# Changing a nanobody against a bacterial DNA-binding protein

The target, a bacterial DNA-binding protein: MLERPDLSALLKELPPFVARTFPRFKELTGYSSRTVANLDCLGQGPKKRILLGNTVAYERESLIEWLEARSRTLS

The starting nanobody, numbered sequentially along its chain: QVQLVESGGGLVQAGGSLRLSCTASGYTGRPLIMAWYRQAPGKERELVAAINFVGMTTYADSVKGRFTISRDNTKNTVSLQMDSLKPEDTAVYYCNAFGRGSGSLTYEDFWGQGTQVTVSS

The predicted pose of the binder on its target:
């Protein structure tokens, strides 16, 4: 079971929308912006996104939920 | 004030192991990224390994399979286990944390002062 309080504390460290151009995006997410763009095309990216100028930005809660779903470990 | 303090550096024979550790004291919350960089004399500083707030890791190709990064989010401590060390690994190793720190509106890097790792042949 996921514990939402820990996610909420981490969410406050991100801007409300995280652009693919956010500093150190690959190190932050584990994915290059190109890879996330490709996953978006496949319907496998973070669910809520907007276009900011020429770049896509992800709503921070959607980004965190997406990252957690893809970072599960077997224990 | 945020301070990053490295430990665990030193002199080691080729094939040996060292474990580096670093704590981001004074950091309120959890850094988005904690990382280790290194810089050898006459070379540019390079990323060795990074670990994000959910535990995803990134490694330089030259260290994959030999180095392991880990973090303890309750203490804001990052560690680098370095195995099968080579003379080419000789460098000053810098601890890095990236985030807003204590309530800043801007995202910034915090750096330690560095710890020397020397691998003799």

All structures and binding effects here are computed predictions, which only experiments could confirm.

## Step 1: R30G + N52R + F53L

The binder's Arg30, in CDR1, lay against target Leu10. In CDR2, Asn52 touched target Leu28 and hydrogen-bonded to its backbone, while Phe53 contacted target Leu10, Leu28 and Ile64. With all three replaced, the modelled interaction became much weaker, and the starting design remained the incumbent. No reliable pose emerged, and the loss could not be assigned to any one change.

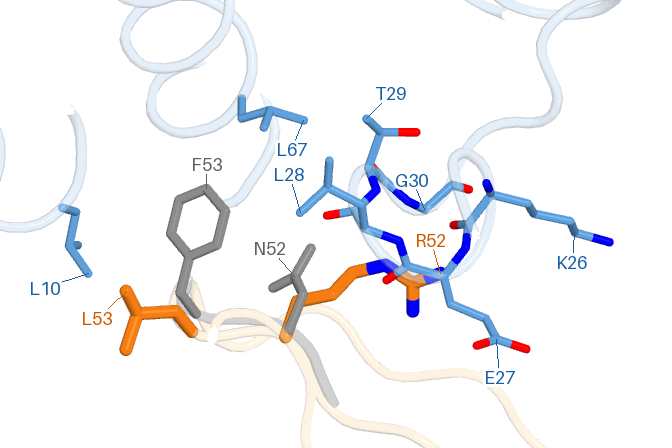
N52R + F53L overlaid on the earlier pose near target Leu10 and Leu28, with old side chains gray, new ones orange and target residues blue. These views use one predicted model apiece and draw its polar contacts as dashes; the description keeps to bonds found in a majority of the models.

## Step 2: I33E

Binder Ile33, in CDR1, rested against target Arg24, Glu27 and Leu28. The glutamate variant was far less likely to bind, by the model, and could not be placed with confidence. Although glutamate might pair with Arg24, it probably paid more for putting negative charge beside Glu27 and the nonpolar Leu28.

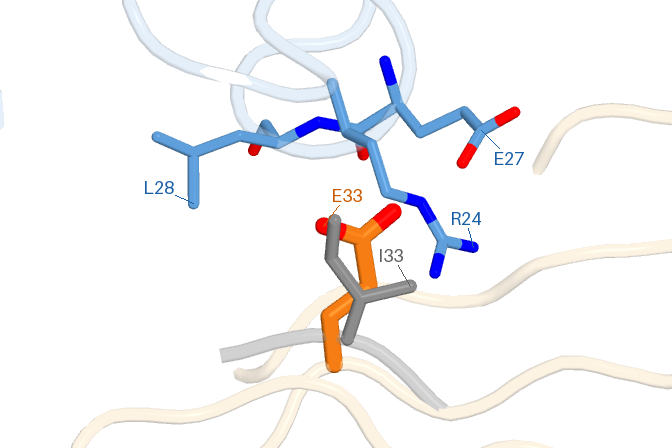
I33E overlaid on the earlier pose, with target Arg24, Glu27 and Leu28.

## Step 3: T28I + R100L + Y107F

The binder's Thr28, in CDR1, only grazed target Glu13. In CDR3, Arg100 hydrogen-bonded to the backbone of target Lys12, and Tyr107 to that of Glu13 while also contacting Glu13, Leu14, Pro15 and Phe22. The modelled interaction got weaker, leaving no dependable pose. Neither leucine nor phenylalanine has a side chain that can hydrogen-bond, so losing those two links is a plausible cause.

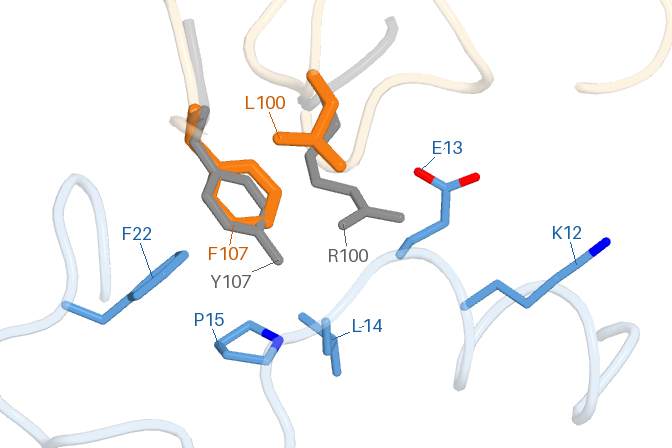
R100L and Y107F beside target Lys12, Glu13, Pro15 and Phe22.

## Step 4: R30G

Here only binder Arg30, the neighbour of target Leu10, was changed. The result was a much weaker modelled interaction with an uncertain pose. Glycine removes the side chain and frees the backbone, which may have loosened CDR1. This change alone could have accounted for step 1, leaving the other two changes there unjudged.

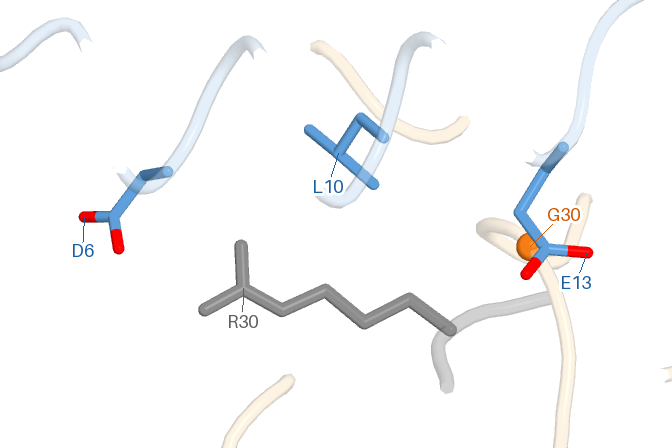
R30G overlaid on the earlier pose, with target Asp6, Leu10 and Glu13.

## Step 5: F98L

Phe98, in the binder's CDR3, sat against the target loop of Phe22, Pro23 and Arg24. Leucine made the design less likely to bind, by the model, and no pose was convincing. A flat aromatic ring can stack against proline, arginine and other rings, which a smaller, branched side chain probably imitated poorly.

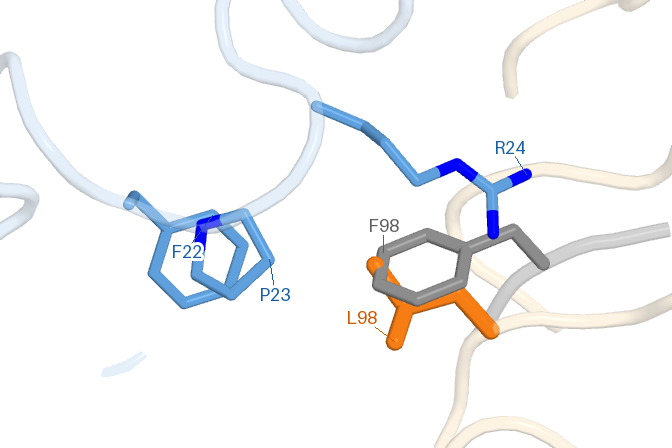
F98L with target Phe22, Pro23 and Arg24.

## Step 6: I33T + T58N + F98W

Binder Ile33 and Phe98 both touched target Arg24 and its surroundings, whereas Thr58, in CDR2, had no consistent contact. The modelled interaction weakened sharply, and the binder's position became uncertain. Threonine offers less nonpolar surface than isoleucine, and tryptophan needs more room than phenylalanine, so either might have disturbed this patch.

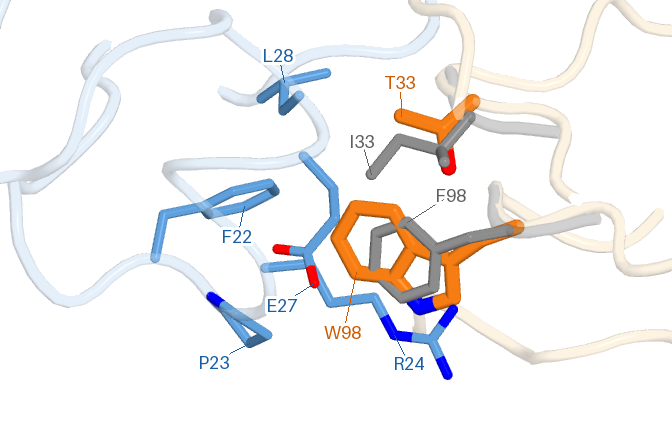
I33T and F98W with target Phe22, Pro23, Arg24, Glu27 and Leu28.

## Step 7: R30N + F53L

Binder Arg30 and Phe53 both touched target Leu10, with Phe53 also reaching Leu28 and Ile64. The modelled interaction got stronger, and this variant became the incumbent.

Asn30 hydrogen-bonded to target Lys12 and, through its own backbone, to Glu13. Leu53 settled against target Leu10 and Glu13. Binder Val54 gained contacts with target Leu7 and Leu10, while Asn52 stopped packing against Leu28. The two smaller side chains may have let the loops sit better against the helix carrying Leu10, though their contributions could not be separated.

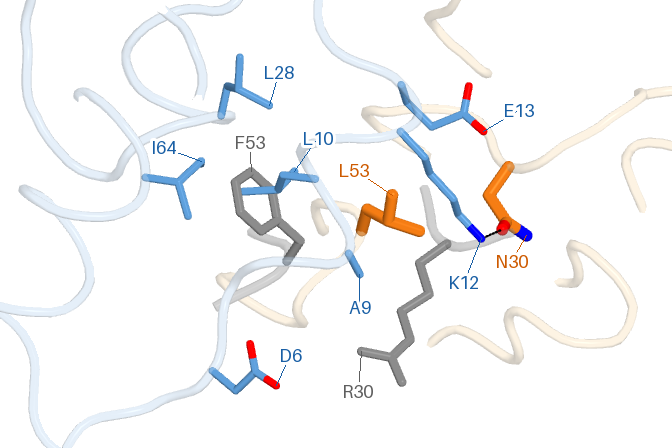
R30N + F53L with target Leu10, Lys12, Glu13, Leu28 and Ile64.

## Step 8: F98L + E108R

Binder Phe98 still contacted target Phe22, Pro23 and Arg24, while Glu108, also in CDR3, had no lasting partner. This pair was less likely to bind than the incumbent, by the model. Leu98 kept Pro23 and Arg24 but missed Phe22, Arg108 found no steady contact, and Asn30 lost its bond to target Lys12. Given step 5, the missing ring was the likelier cause.

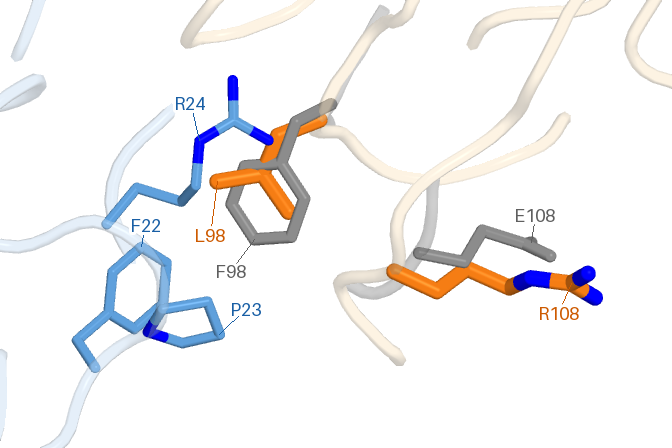
F98L + E108R, shown with target Phe22, Pro23 and Arg24.

## Step 9: V54P + R100N + D109G

In the incumbent, CDR2's Val54 touched target Leu7 and Leu10. In CDR3, Arg100 now only brushed target Glu13, and Asp109 formed a salt bridge with Arg24. The three changes left the modelled interaction far weaker.

The binder took a different pose, with Pro54 against target Glu27 and Leu28, Asn100 touching Gly30 and bonding to its backbone, and Gly109 skimming Leu2. Removing the salt bridge while constraining CDR2 with proline may have undone the original arrangement.

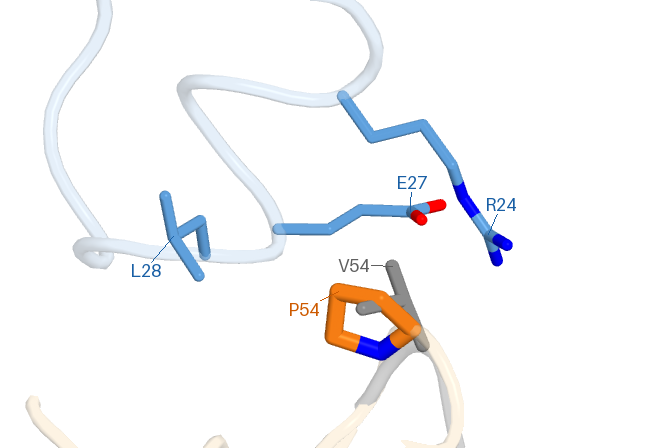
V54P with the old binder overlaid on the new pose, beside target Arg24, Glu27 and Leu28.

## Step 10: Y107E

Binder Tyr107 hydrogen-bonded to the backbone of target Glu13 and lay against Pro15 and Phe22. With glutamate there, the model found binding much less likely and gave no trustworthy pose. Glutamate lacks the ring and normally cannot donate a hydrogen bond to a backbone carbonyl. Its charge may also have been repelled by Glu13.

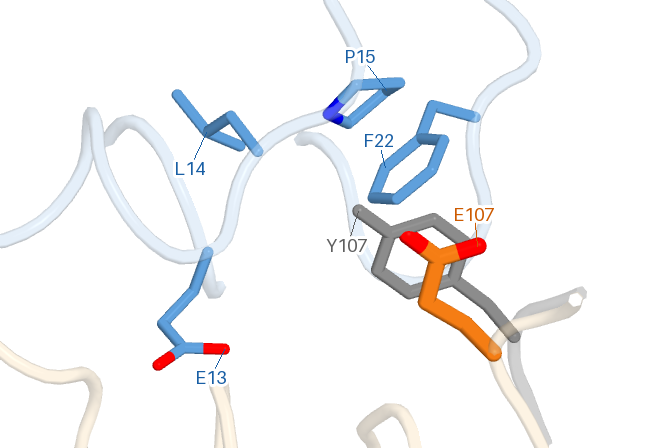
Y107E overlaid on the earlier pose, with target Glu13, Leu14, Pro15 and Phe22.

## Step 11: M56L

Met56, in the binder's CDR2, contacted target Thr29. Leucine strengthened the modelled interaction and was carried forward in the new incumbent. It touched the same Thr29, so the contacts did not explain the gain. A less flexible side chain may simply have been easier to hold in place.

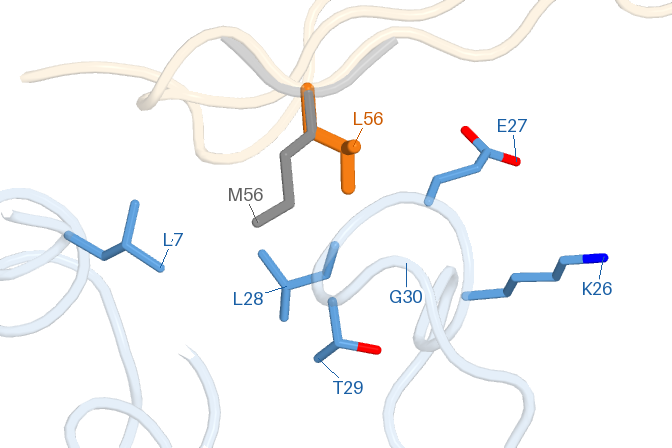
M56L near target Glu27, Leu28, Thr29 and Gly30.

## Step 12: N30F + N96L + F98Q

Binder Asn30 bonded through its backbone to target Glu13. In CDR3, Asn96 hydrogen-bonded to target Arg24, and Phe98 covered Phe22, Pro23 and Arg24. Binding became far less likely, by the model, with no well-defined pose. Arg24 stood to lose both a polar partner and an aromatic neighbour, although the bulk of Phe30 could also have mattered.

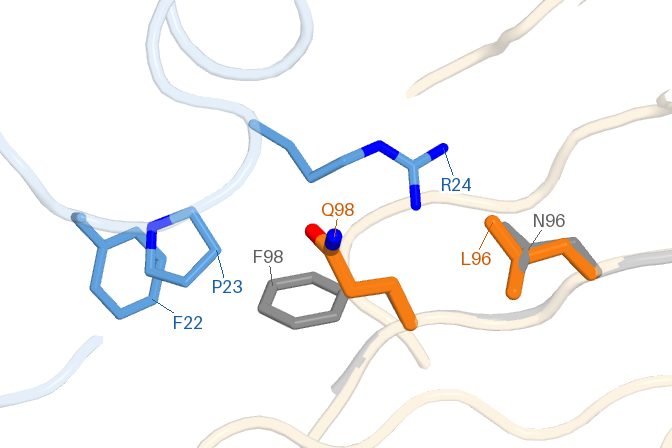
N96L and F98Q overlaid on the earlier pose, with target Phe22, Pro23 and Arg24.

## Step 13: V54I

Binder Val54 rested on target Leu7 and Leu10. Adding one carbon to make isoleucine weakened the modelled interaction. Ile54 touched the same two leucines, so the contacts offered no explanation, though the space may suit only the smaller side chain.

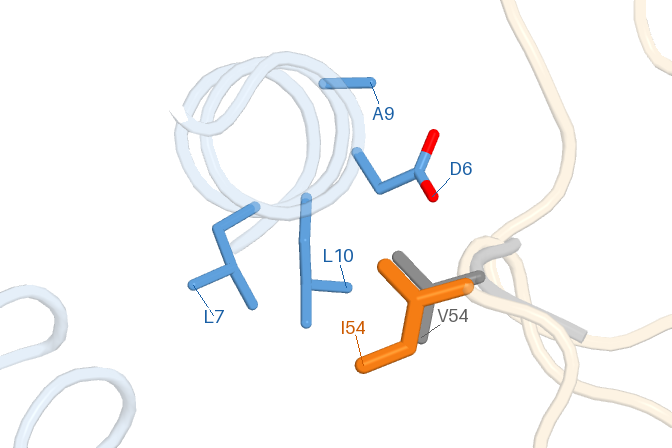
V54I with target Asp6, Leu7, Ala9 and Leu10.

## Step 14: N30K + L32I + F98W

Besides binder Asn30 at target Glu13 and Phe98 on the Phe22 loop, this step changed CDR1's Leu32, which touched target Glu13, Leu14, Phe22 and Leu28. The modelled interaction came out much weaker.

Lys30 hardly reached Glu13, and Ile32 kept only Glu13, while Trp98 retained all three loop contacts. Binder Leu53 also lost Glu13, and Leu56 picked up target Gly30. Isoleucine branches closer to the backbone than leucine, which may explain its lost nonpolar contacts, but it was not tested alone.

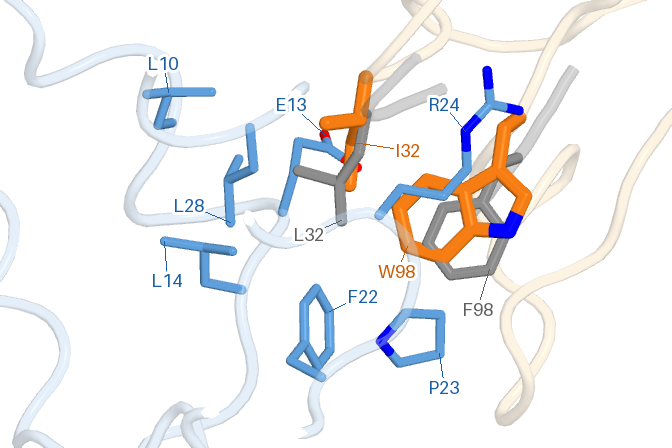
L32I and F98W with target Glu13, Leu14, Phe22, Arg24 and Leu28.

## Step 15: A50S + T58S + E108R

In the binder's CDR2, Ala50 lightly touched target Arg24 and Glu27, and Thr58 now rested against Glu27. Glu108 still had no regular contact. By the model, this variant was more likely to bind, and it took over as the incumbent.

Ser50 hydrogen-bonded to Glu27. Neither Ser58 nor Arg108 held a steady contact, and Leu56 lost target Thr29. A small hydroxyl meeting a carboxylate is the most visible explanation, although the three changes were judged together.

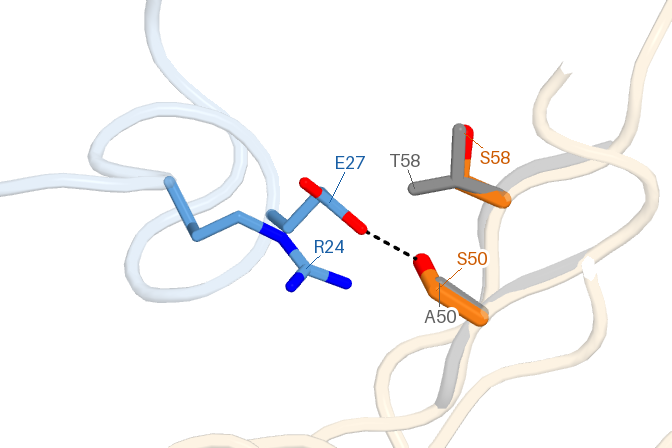
A50S and T58S with target Arg24 and Glu27.

## Step 16: Y107L

Binder Tyr107 still linked the backbone of target Glu13 with Pro15 and Phe22. Leucine weakened the modelled interaction greatly. It kept only Phe22, while binder Leu53 lost target Glu13 and Leu56 regained Thr29. Taken with the phenylalanine and glutamate variants, this suggests that the site uses both tyrosine's ring and its hydroxyl.

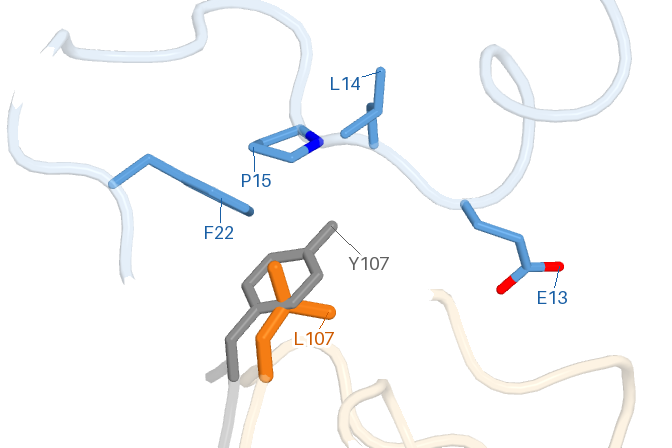
Y107L with target Glu13, Leu14, Pro15 and Phe22.

## The best design

The design from step 15 was the best overall, carrying R30N + A50S + F53L + M56L + T58S + E108R. Its modelled interaction was much stronger than the starting design's, and its interface was predicted with confidence.

Its sequence: QVQLVESGGGLVQAGGSLRLSCTASGYTGNPLIMAWYRQAPGKERELVASINLVGLTSYADSVKGRFTISRDNTKNTVSLQMDSLKPEDTAVYYCNAFGRGSGSLTYRDFWGQGTQVTVSS

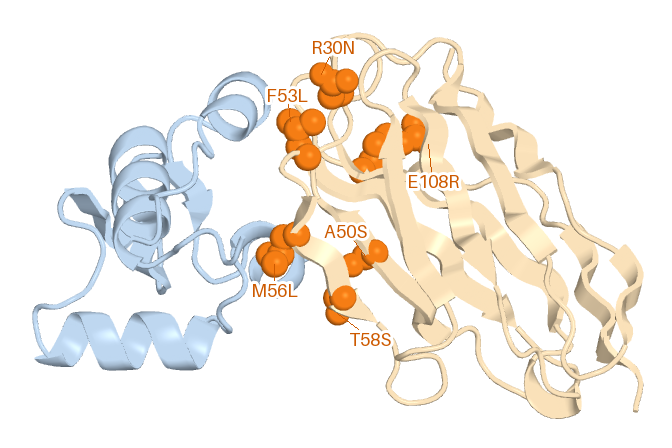
The whole final complex, with the target pale blue, the binder pale orange and side chains that differ from the start as orange spheres.

## What this target wants from a binder

The predictions favor nonpolar packing bordered by specific polar links. Binder Leu32 and Ile33 cover the patch around target Leu14, Phe22 and Leu28, while Leu53 and the compact Val54 meet the region around Leu10. Phenylalanine suits binder position 98, against target Phe22, Pro23 and Arg24. Tyrosine suits position 107, where it packs on Pro15 and Phe22 and bonds to the Glu13 backbone. Leucine is preferred to methionine at 56, for unclear reasons.

Among the polar links, target Arg24 pairs with binder Asn96 and Asp109, and target Glu27 with Ser50. Binder Asn52 bonds to the backbone of Glu27 and Leu28. Target Glu13 meets the backbone of Asn30 and forms a salt bridge with Arg100, which also bonds to the Lys12 backbone. These roles rest on modelled contacts and combined changes.

Single changes give the clearest warnings. The predictions disfavor glycine at binder position 30, glutamate at 33, isoleucine at 54, leucine at 98, and either glutamate or leucine at 107.